# Redesigning a nanobody against a cyclophilin-like protein

The target is a cyclophilin-like domain-containing protein from the TACK group of archaea, possibly just one domain of it. The binder is a nanobody.

Target sequence: MNEYLWEEYILEIYGVGSLIIGFNRAEAFSLLNEIERLEYIDTYIIRRGDYVEIPLKIKKGGIGRPGVFERGDLLYNIPLNNLTIPLKKMEVAEASYSLVGKVIEGIEYLDRLGRVTKAVLKKRIK

Starting nanobody: DVQLQASGGGSVQAGGSLRLSCVASQNIDDRYLMGWYRQVPGSQRERVALIFGGGVFYAGSVEGRFTISRDNAKNSIYLQMNNLKPEDSAVYYCRAQLSGVYWGQGTQVTVSS

Backbone model:
Amino acid sequence: MNEYLWEEYILEIYGVGSLIIGFNRAEAFSLLNEIERLEYIDTYIIRRGDYVEIPLKIKKGGIGRPGVFERGDLLYNIPLNNLTIPLKKMEVAEASYSLVGKVIEGIEYLDRLGRVTKAVLKKRIK
Amino acid sequence: DVQLQASGGGSVQAGGSLRLSCVASQNIDDRYLMGWYRQVPGSQRERVALIFGGGVFYAGSVEGRFTISRDNAKNSIYLQMNNLKPEDSAVYYCRAQLSGVYWGQGTQVTVSS
């Protein structure tokens, strides 16, 4: 039985708003187990032009793929150990990213950010 | 632009079943996050079920009673709604997400006690 767990998380952006993020547990199993152990992660959002990076304190292995990624895809950057969210379509030749989920709501808040903004990543309680 | 057409709504007594369908105007594939939302007048639209790749999400109020499915060959998603309750009455909207978000026109579901 292939059961995929879709896990909802919130990325709270200081002074701006919140994103609702969905993780595909089948793709993000080890990452989500570590985040759940920590309860939440204080982090920040780094604007890199047409994408943002969200550093993690958690190491995740995995296999990246080249490909076309869409605005709002939730990527794990394996060499840099961060989450990456494209703000526009992004074609990547390197096998550095694993697609681990998607931003469900609030992506427009990322369009307004300066270079570095404080954030908190935590599991959404329903 | 993706155009979505939802159908299958109607009136049913509590305990009954309905199956909603949503057909997309172009090929939808596993890159699309697809889903169903519902809205009661005066309230915000709420997420009911999502499907992305092989993963699914259900709102707690419908888990175990509703099943979302996807047929990429027919450019369609479905919502099987079993054991319907009066509180499930709402307008149901289909949603597709790739880079942008697209909504279908709603289909009314009315559950009478």
């Amino acid at each position: 039985m292939n059961e995929y767990l879709w896990e909802e998380y919130i990325l709270e952006i200081y002074g701006v708003g919140s994103l609702i993020i969905g993780f595909n547990r089948a793709e993000a199993f080890s990452l989500l187990n570590e985040i759940e152990r920590l309860e939440y992660i204080d982090t920040y959002i780094i604007r890199r032009g047409d994408y943002v990076e969200i550093p993690l304190k958690i190491k995740k292995g995995g296999i990246g793929r080249p490909g076309v990624f869409e605005r709002g895809d939730l990527l794990y950057n394996i060499p840099l150990n961060n989450l990456t969210i494209p703000l526009k379509k992004m074609e990547v030749a390197e096998a550095s990213y694993s697609l681990v989920g998607k931003v469900i709501e609030g992506i427009e808040y990322l369009d307004r950010l300066g270079r570095v903004t404080k954030a908190v990543l935590k599991k959404r309680i329903k | 632009d993706v155009q979505l057409q939802a159908s299958g709504g109607g009136s049913v007594q509590a305990g009954g079943s309905l199956r909603l369908s949503c057909v997309a105007s172009q090929n939808i594939d596993d890159r699309y996050l697809m889903g169903w939302y519902r809205q009661v007048p005066g309230s915000q639209r709420e997420r009911v079920a999502l499907i992305f790749g092989g993963g699914v999400f259900y709102a707690g109020s419908v888990e175990g009673r509703f099943t979302i499915s996807r047929d990429n060959a027919k450019n369609s998603i479905y919502l099987q709604m079993n054991n319907l309750k009066p509180e499930d009455s709402a307008v149901y909207y289909c949603r597709a997400q790739l880079s942008g978000v697209y909504w279908g026109q709603g289909t009314q579901v009315t559950v009478s006690s």

The site lies mostly on the target's strands, where hydrophobic W6 and I104 sit among charged E8, K102 and E105. A loop adds E70 and R71. The nanobody meets this surface with its three binding loops, CDR1 to CDR3, while its framework residue R47 forms salt bridges with target E8 and E105. Numbering runs sequentially along each chain and follows no antibody scheme.

Every structure and binding effect here is a computed prediction, not a measurement. Each trial mutates the best design so far, the incumbent, and is compared with it.

## Trial 1: L to F at position 33

The nanobody's L33, in CDR1, rests against target W6 and K102. Phenylalanine here is predicted to be strongly deleterious, and the variant has no reliable binding pose. The rigid ring may be too large for the space.

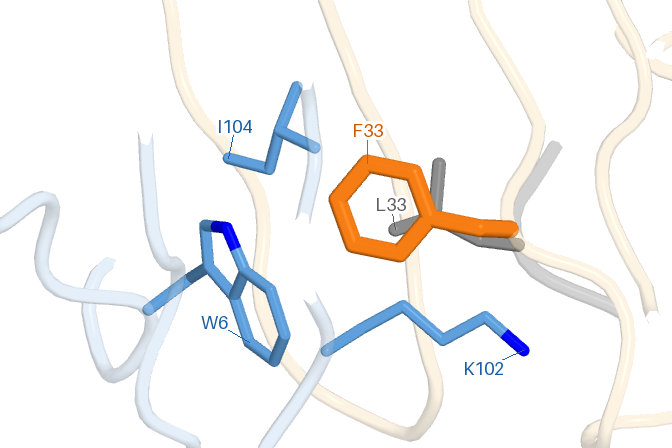
L to F at position 33, with the old side chain in gray, the new one in orange, and target W6, K102 and I104 in blue. Dashes in these pictures mark polar contacts in a single prediction; the text counts only contacts that most of the models share.

## Trial 2: F to I at position 52

In CDR2, F52 lies against target W6, G101 and K102. With isoleucine, predicted affinity is lower. The new contacts are uncertain, but a smaller, branched side chain probably covers less of this patch.

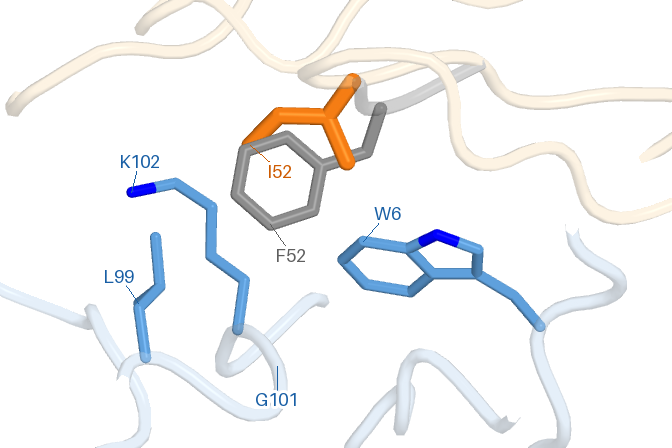
F to I at position 52, with target W6, L99, G101 and K102.

## Trial 3: Positions 31, 33, 54 and 99

This trial spans all three loops: R to D at position 31, L to N at 33, G to N at 54 and S to D at 99. R31 pairs with target E70, L33 contacts W6 and K102, G54 grazes Y4, and S99 hydrogen-bonds to E70 and the R71 backbone.

The variant scores far below the incumbent and cannot be placed confidently. The new aspartates may repel E70, though no single mutation can be blamed.

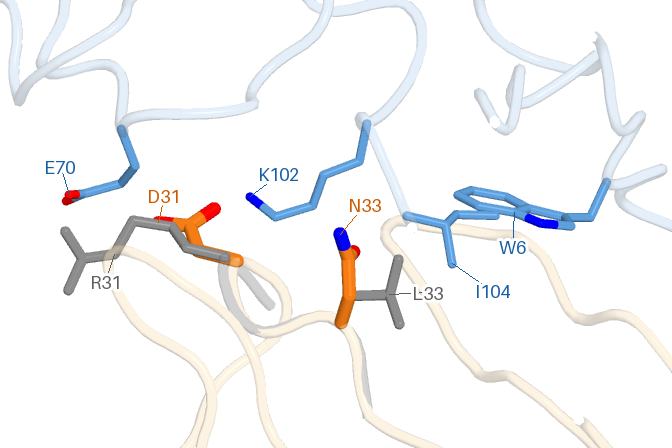
L to N at position 33 and R to D at 31, laid onto the incumbent's pose beside target W6, E70, K102 and I104.

## Trial 4: Positions 50, 52, 56 and 57

CDR2 receives L to V at position 50, F to Y at 52, V to I at 56 and F to N at 57. L50 touches target I104, F52 covers W6, G101 and K102, V56 brushes Y4 and W6, and F57 meets W6 and E8.

The predicted effect is strongly negative, with no dependable pose. Thinner hydrophobic cover over W6 and I104 is a plausible collective cause.

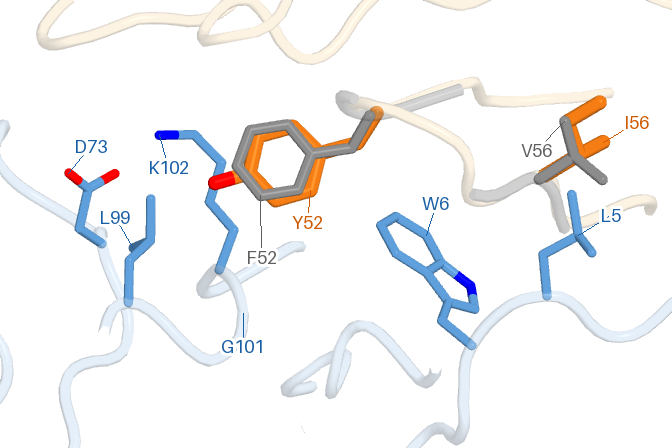
F to Y at position 52 and V to I at 56, with target residues including L5, W6 and K102.

## Trial 5: F to L at position 52

Leucine replaces the CDR2 ring that contacts target W6, G101 and K102. The mutation is computed to be unfavorable, and its geometry is unresolved. Together with the isoleucine result, this suggests that hydrophobicity alone is not enough and a broad, flat side chain matters.

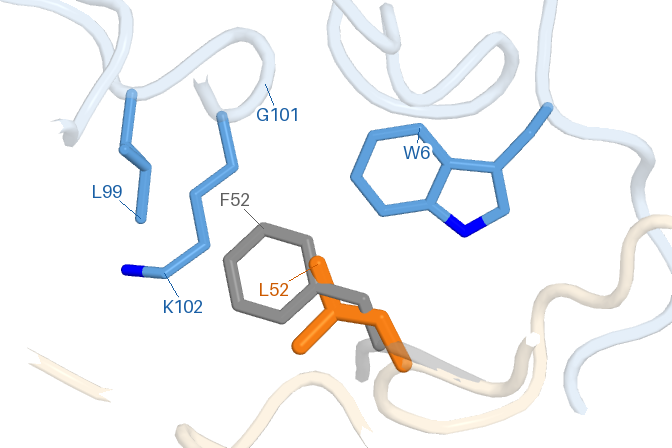
F to L at position 52, beside target W6, L99, G101 and K102.

## Trial 6: G to F at position 55

G55 in CDR2 makes only glancing contact with target Y4. The phenylalanine variant scores below the incumbent, without a trustworthy pose. A large ring may crowd the target or distort the loop.

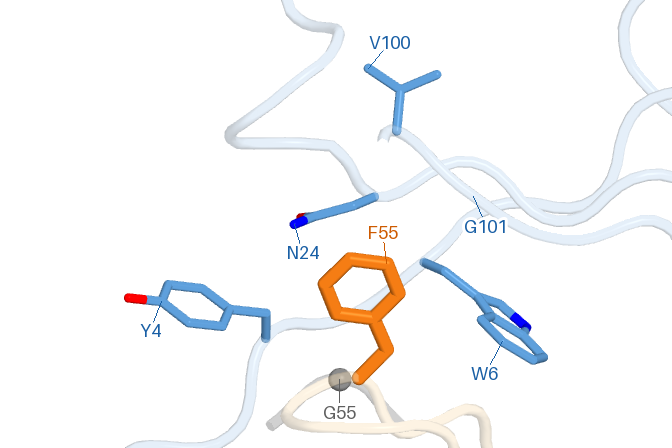
G to F at position 55, with target Y4, W6, N24, V100 and G101.

## Trial 7: G to Y at position 54

The neighboring G54 also just reaches target Y4. Tyrosine is predicted to be deleterious. No reliable contacts are available to explain why, although this part of CDR2 may have little room for a ring.

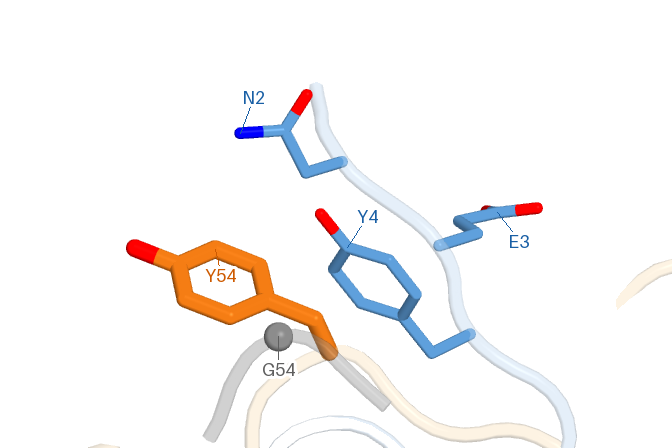
G to Y at position 54, with target N2, E3 and Y4.

## Trial 8: R to T at position 95

R95 in CDR3 donates a hydrogen bond to the backbone of target I104. Predicted affinity is much lower with threonine, and the binding mode becomes uncertain. Threonine is probably too short to make that bond.

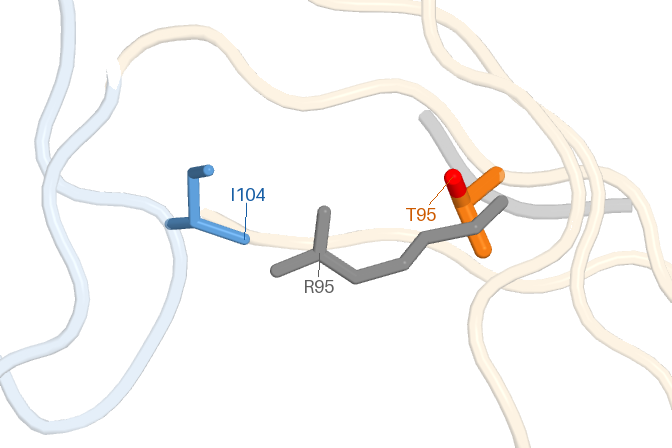
R to T at position 95, with target I104.

## Trial 9: L to D at position 98

L98, also in CDR3, leans on target E70. Aspartate is computed to be highly unfavorable, leaving no clear pose. It likely gives up packing while setting one negative charge beside another.

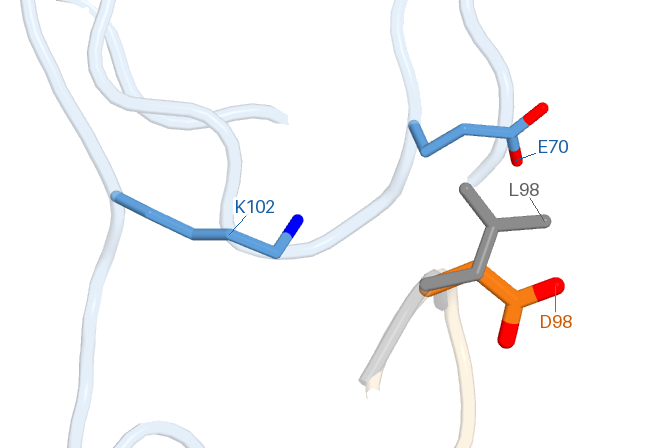
L to D at position 98, with target E70 and K102.

## Trial 10: F to W at position 52

Tryptophan replaces the CDR2 phenylalanine that sits on target W6, G101 and K102. The predicted effect is positive, and this variant replaces the starting design as the incumbent.

W52 keeps those contacts and extends to target N24 and L99. Its backbone hydrogen-bonds to W6 and N24, and the backbone of neighboring G53 also bonds to N24. The larger ring system appears to fill a patch that leucine and isoleucine cannot.

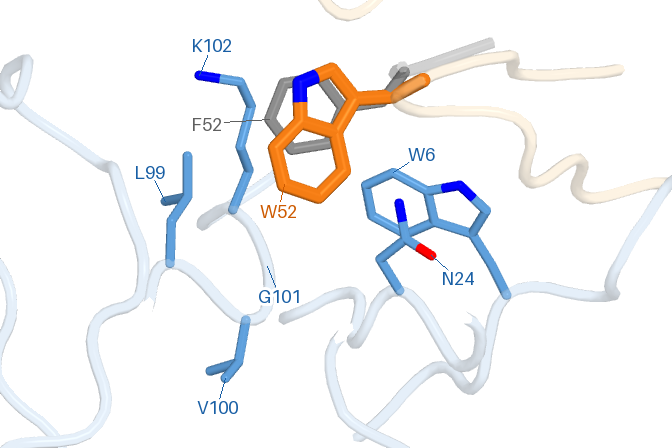
F to W at position 52, with target W6, N24, L99, V100, G101 and K102.

## Trial 11: S to G at position 99

S99 in CDR3 sits against target E70, hydrogen-bonding to it and to the R71 backbone. Removing its side chain is predicted to be beneficial, so G99 joins W52 in the incumbent.

Glycine only skims E70 and R71. The nanobody's R31 trades its salt bridge with E70 for a bond from its backbone to target K102, and G53 loses its bond to N24. These contacts do not readily explain the gain; perhaps glycine lets CDR3 settle with less strain.

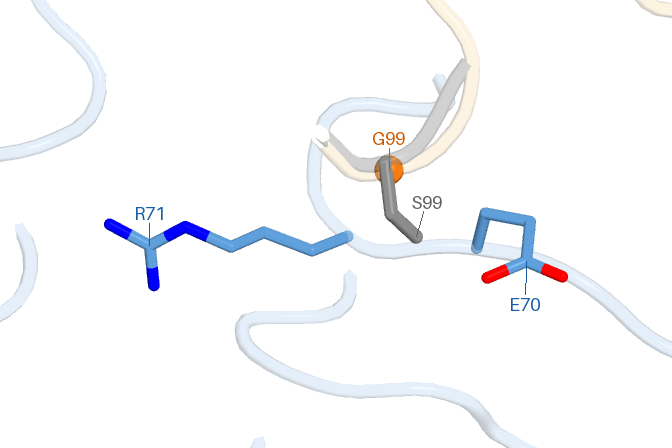
S to G at position 99, with target E70 and R71.

## Trial 12: Positions 55, 58, 95 and 99

The mutations are G to F at position 55 and Y to V at 58 in CDR2, with R to F at 95 and G to S at 99 in CDR3. In the incumbent, the G55 backbone bonds to target W6, Y58 contacts Y4, R95 bonds to the I104 backbone, and G99 grazes E70 and R71.

The combination scores far below the incumbent and has no settled pose. Earlier trials make positions 55, 95 and 99 all suspects, but their shares cannot be separated.

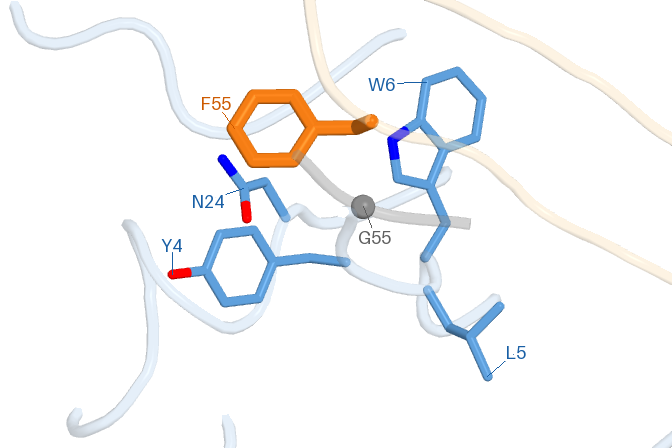
G to F at position 55, with target Y4, L5, W6 and N24.

## Trial 13: G to R at position 99

Arginine replaces the CDR3 glycine that lightly touches target E70 and R71. The mutation is predicted to be strongly deleterious, and its contacts are unclear. Arginine could in principle pair with E70, but bulk, lost flexibility or repulsion from R71 may outweigh that.

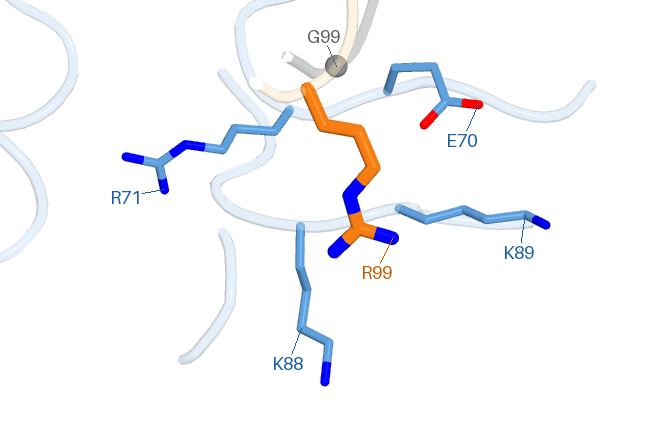
G to R at position 99, with target E70, R71, K88 and K89.

## Trial 14: Positions 31, 50, 57 and 99

Here R to L at position 31 accompanies L to S at 50, F to Y at 57 and G to K at 99. The R31 backbone bonds to target K102, L50 meets I104, F57 lies on W6 and E8, and G99 brushes E70 and R71.

Predicted affinity is far lower, and the nanobody's placement is unreliable. Lost packing at 50 and a long, positive side chain at 99 could both contribute, but neither is tested alone.

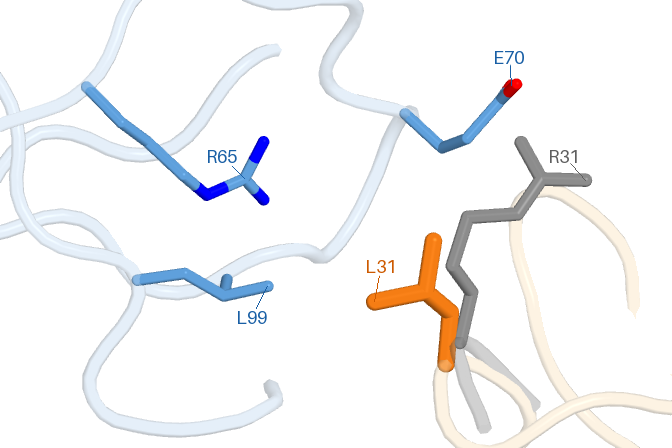
R to L at position 31, laid onto the incumbent's pose beside target R65, E70 and L99.

## Trial 15: Positions 33, 53, 54 and 55

CDR1 takes L to V at position 33, while CDR2 takes G to L at 53, G to N at 54 and G to A at 55. L33 contacts target W6 and K102, G53 and G54 just reach N24 and L5 respectively, and the G55 backbone bonds to W6.

The set is computed to be favorable, and all four mutations enter the incumbent. V33 now contacts target K102 and I104, L53 reaches E27, and A55 nestles against L5, W6 and N24. N54 only skims Y4, N24 and A26, while framework Y37 gains a hydrogen bond to target E105. Modest side chains may add packing and steady a glycine-rich loop, but the credit belongs to the group.

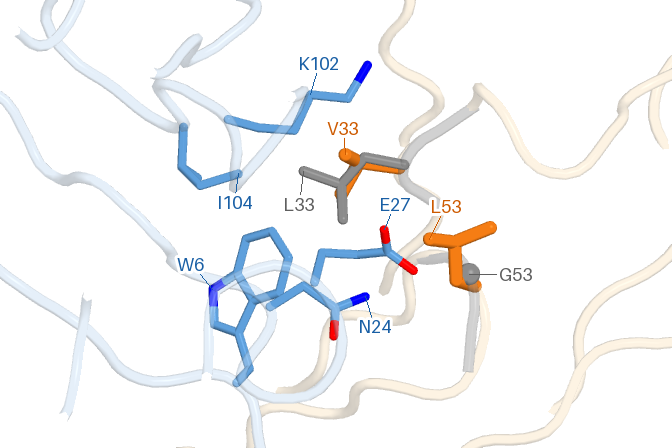
L to V at position 33 and G to L at 53, with target W6, N24, E27, K102 and I104.

## Trial 16: L to R at position 50

L50 in CDR2 now lies against both W6 and I104 of the target. With arginine, the predicted effect is strongly negative and no convincing pose emerges. Burying a charge against these hydrophobic residues is probably costly, even with acidic E8 and E105 nearby.

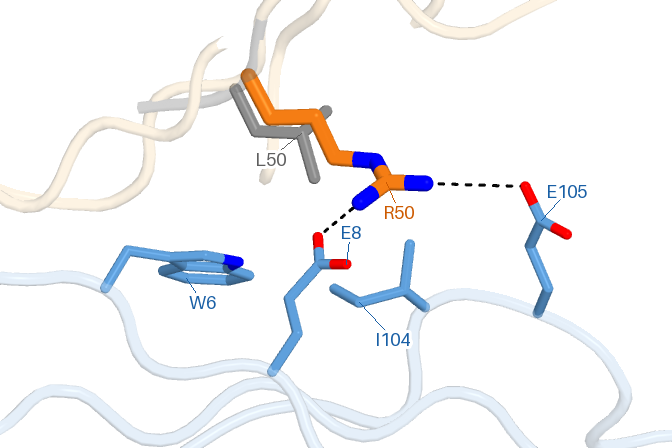
L to R at position 50, with target W6, E8, I104 and E105.

## Trial 17: V to M at position 56

V56 in CDR2 shares a backbone-to-backbone hydrogen bond with target Y4. Methionine is predicted to be neutral, and the incumbent keeps valine. The bond persists, though A55 loses contact with target N24. An interaction made through the main chain plausibly depends little on the side chain.

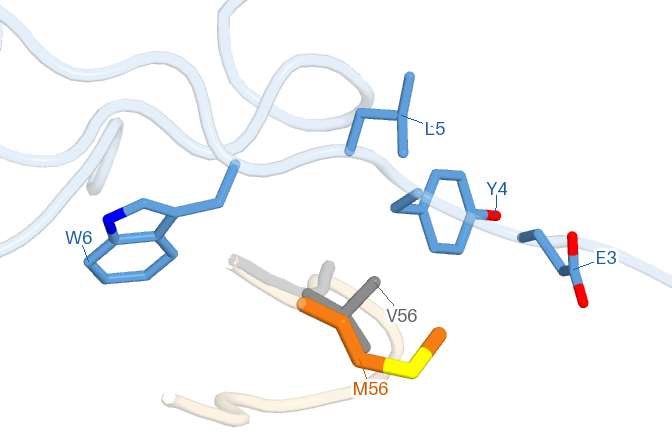
V to M at position 56, with target E3, Y4, L5 and W6.

## Trial 18: I to L at position 51

I51 in CDR2 has no consistent contact with the target. Predicted affinity is essentially unchanged with leucine, so isoleucine stays. Leucine makes no lasting contact either, which probably explains the indifference.

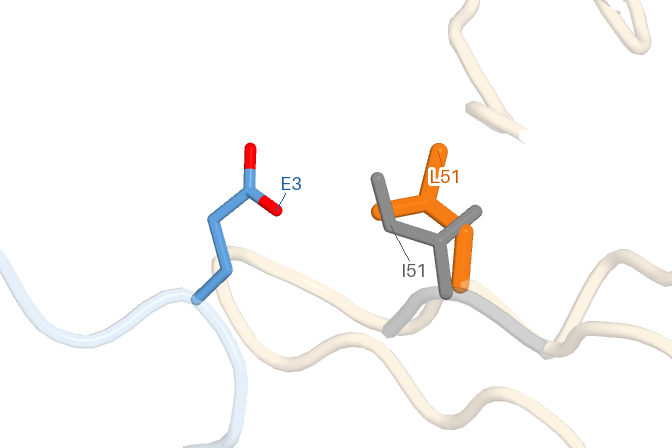
I to L at position 51, with target E3.

## The final design

The best design is the incumbent from trial 15, carrying V33, W52, L53, N54, A55 and G99. Its predicted affinity is far higher than that of the starting nanobody, and its interface is modelled with confidence.

Final nanobody: DVQLQASGGGSVQAGGSLRLSCVASQNIDDRYVMGWYRQVPGSQRERVALIWLNAVFYAGSVEGRFTISRDNAKNSIYLQMNNLKPEDSAVYYCRAQLGGVYWGQGTQVTVSS

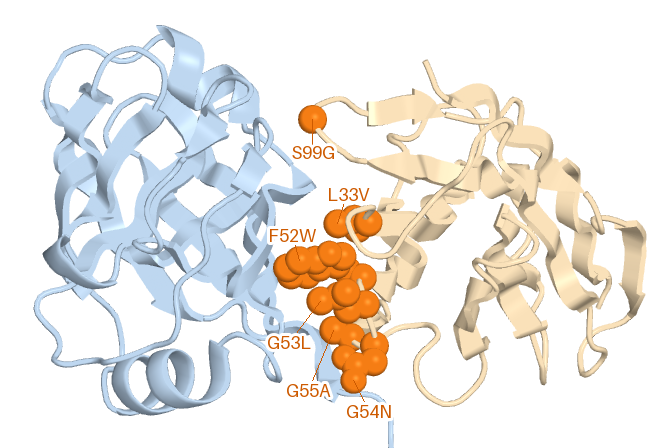
The final complex, with the target in pale blue, the nanobody in pale orange, and side chains that differ from the start as orange spheres.

## What this target wants

The predictions favor close hydrophobic cover around target W6, K102 and I104. Tryptophan is the best residue tried at binder position 52, supported by L50, F57 and a compact aliphatic residue at 33. L53, N54 and A55, favored as a group with V33, extend the packing toward target L5 and E27.

Polar contacts surround this core. Binder R95 seems to need its long reach to the I104 backbone. R47 pairs with target E8 and E105, Y37 bonds to E105, and Q97 bonds to the V103 backbone, though these binder positions are never varied. Beside target E70, the predictions favor leucine at 98 and glycine at 99.

They disfavor aromatic rings at 33, 54 and 55, aliphatic replacements at 52, a short side chain at 95, aspartate at 98, and arginine at 50 or 99.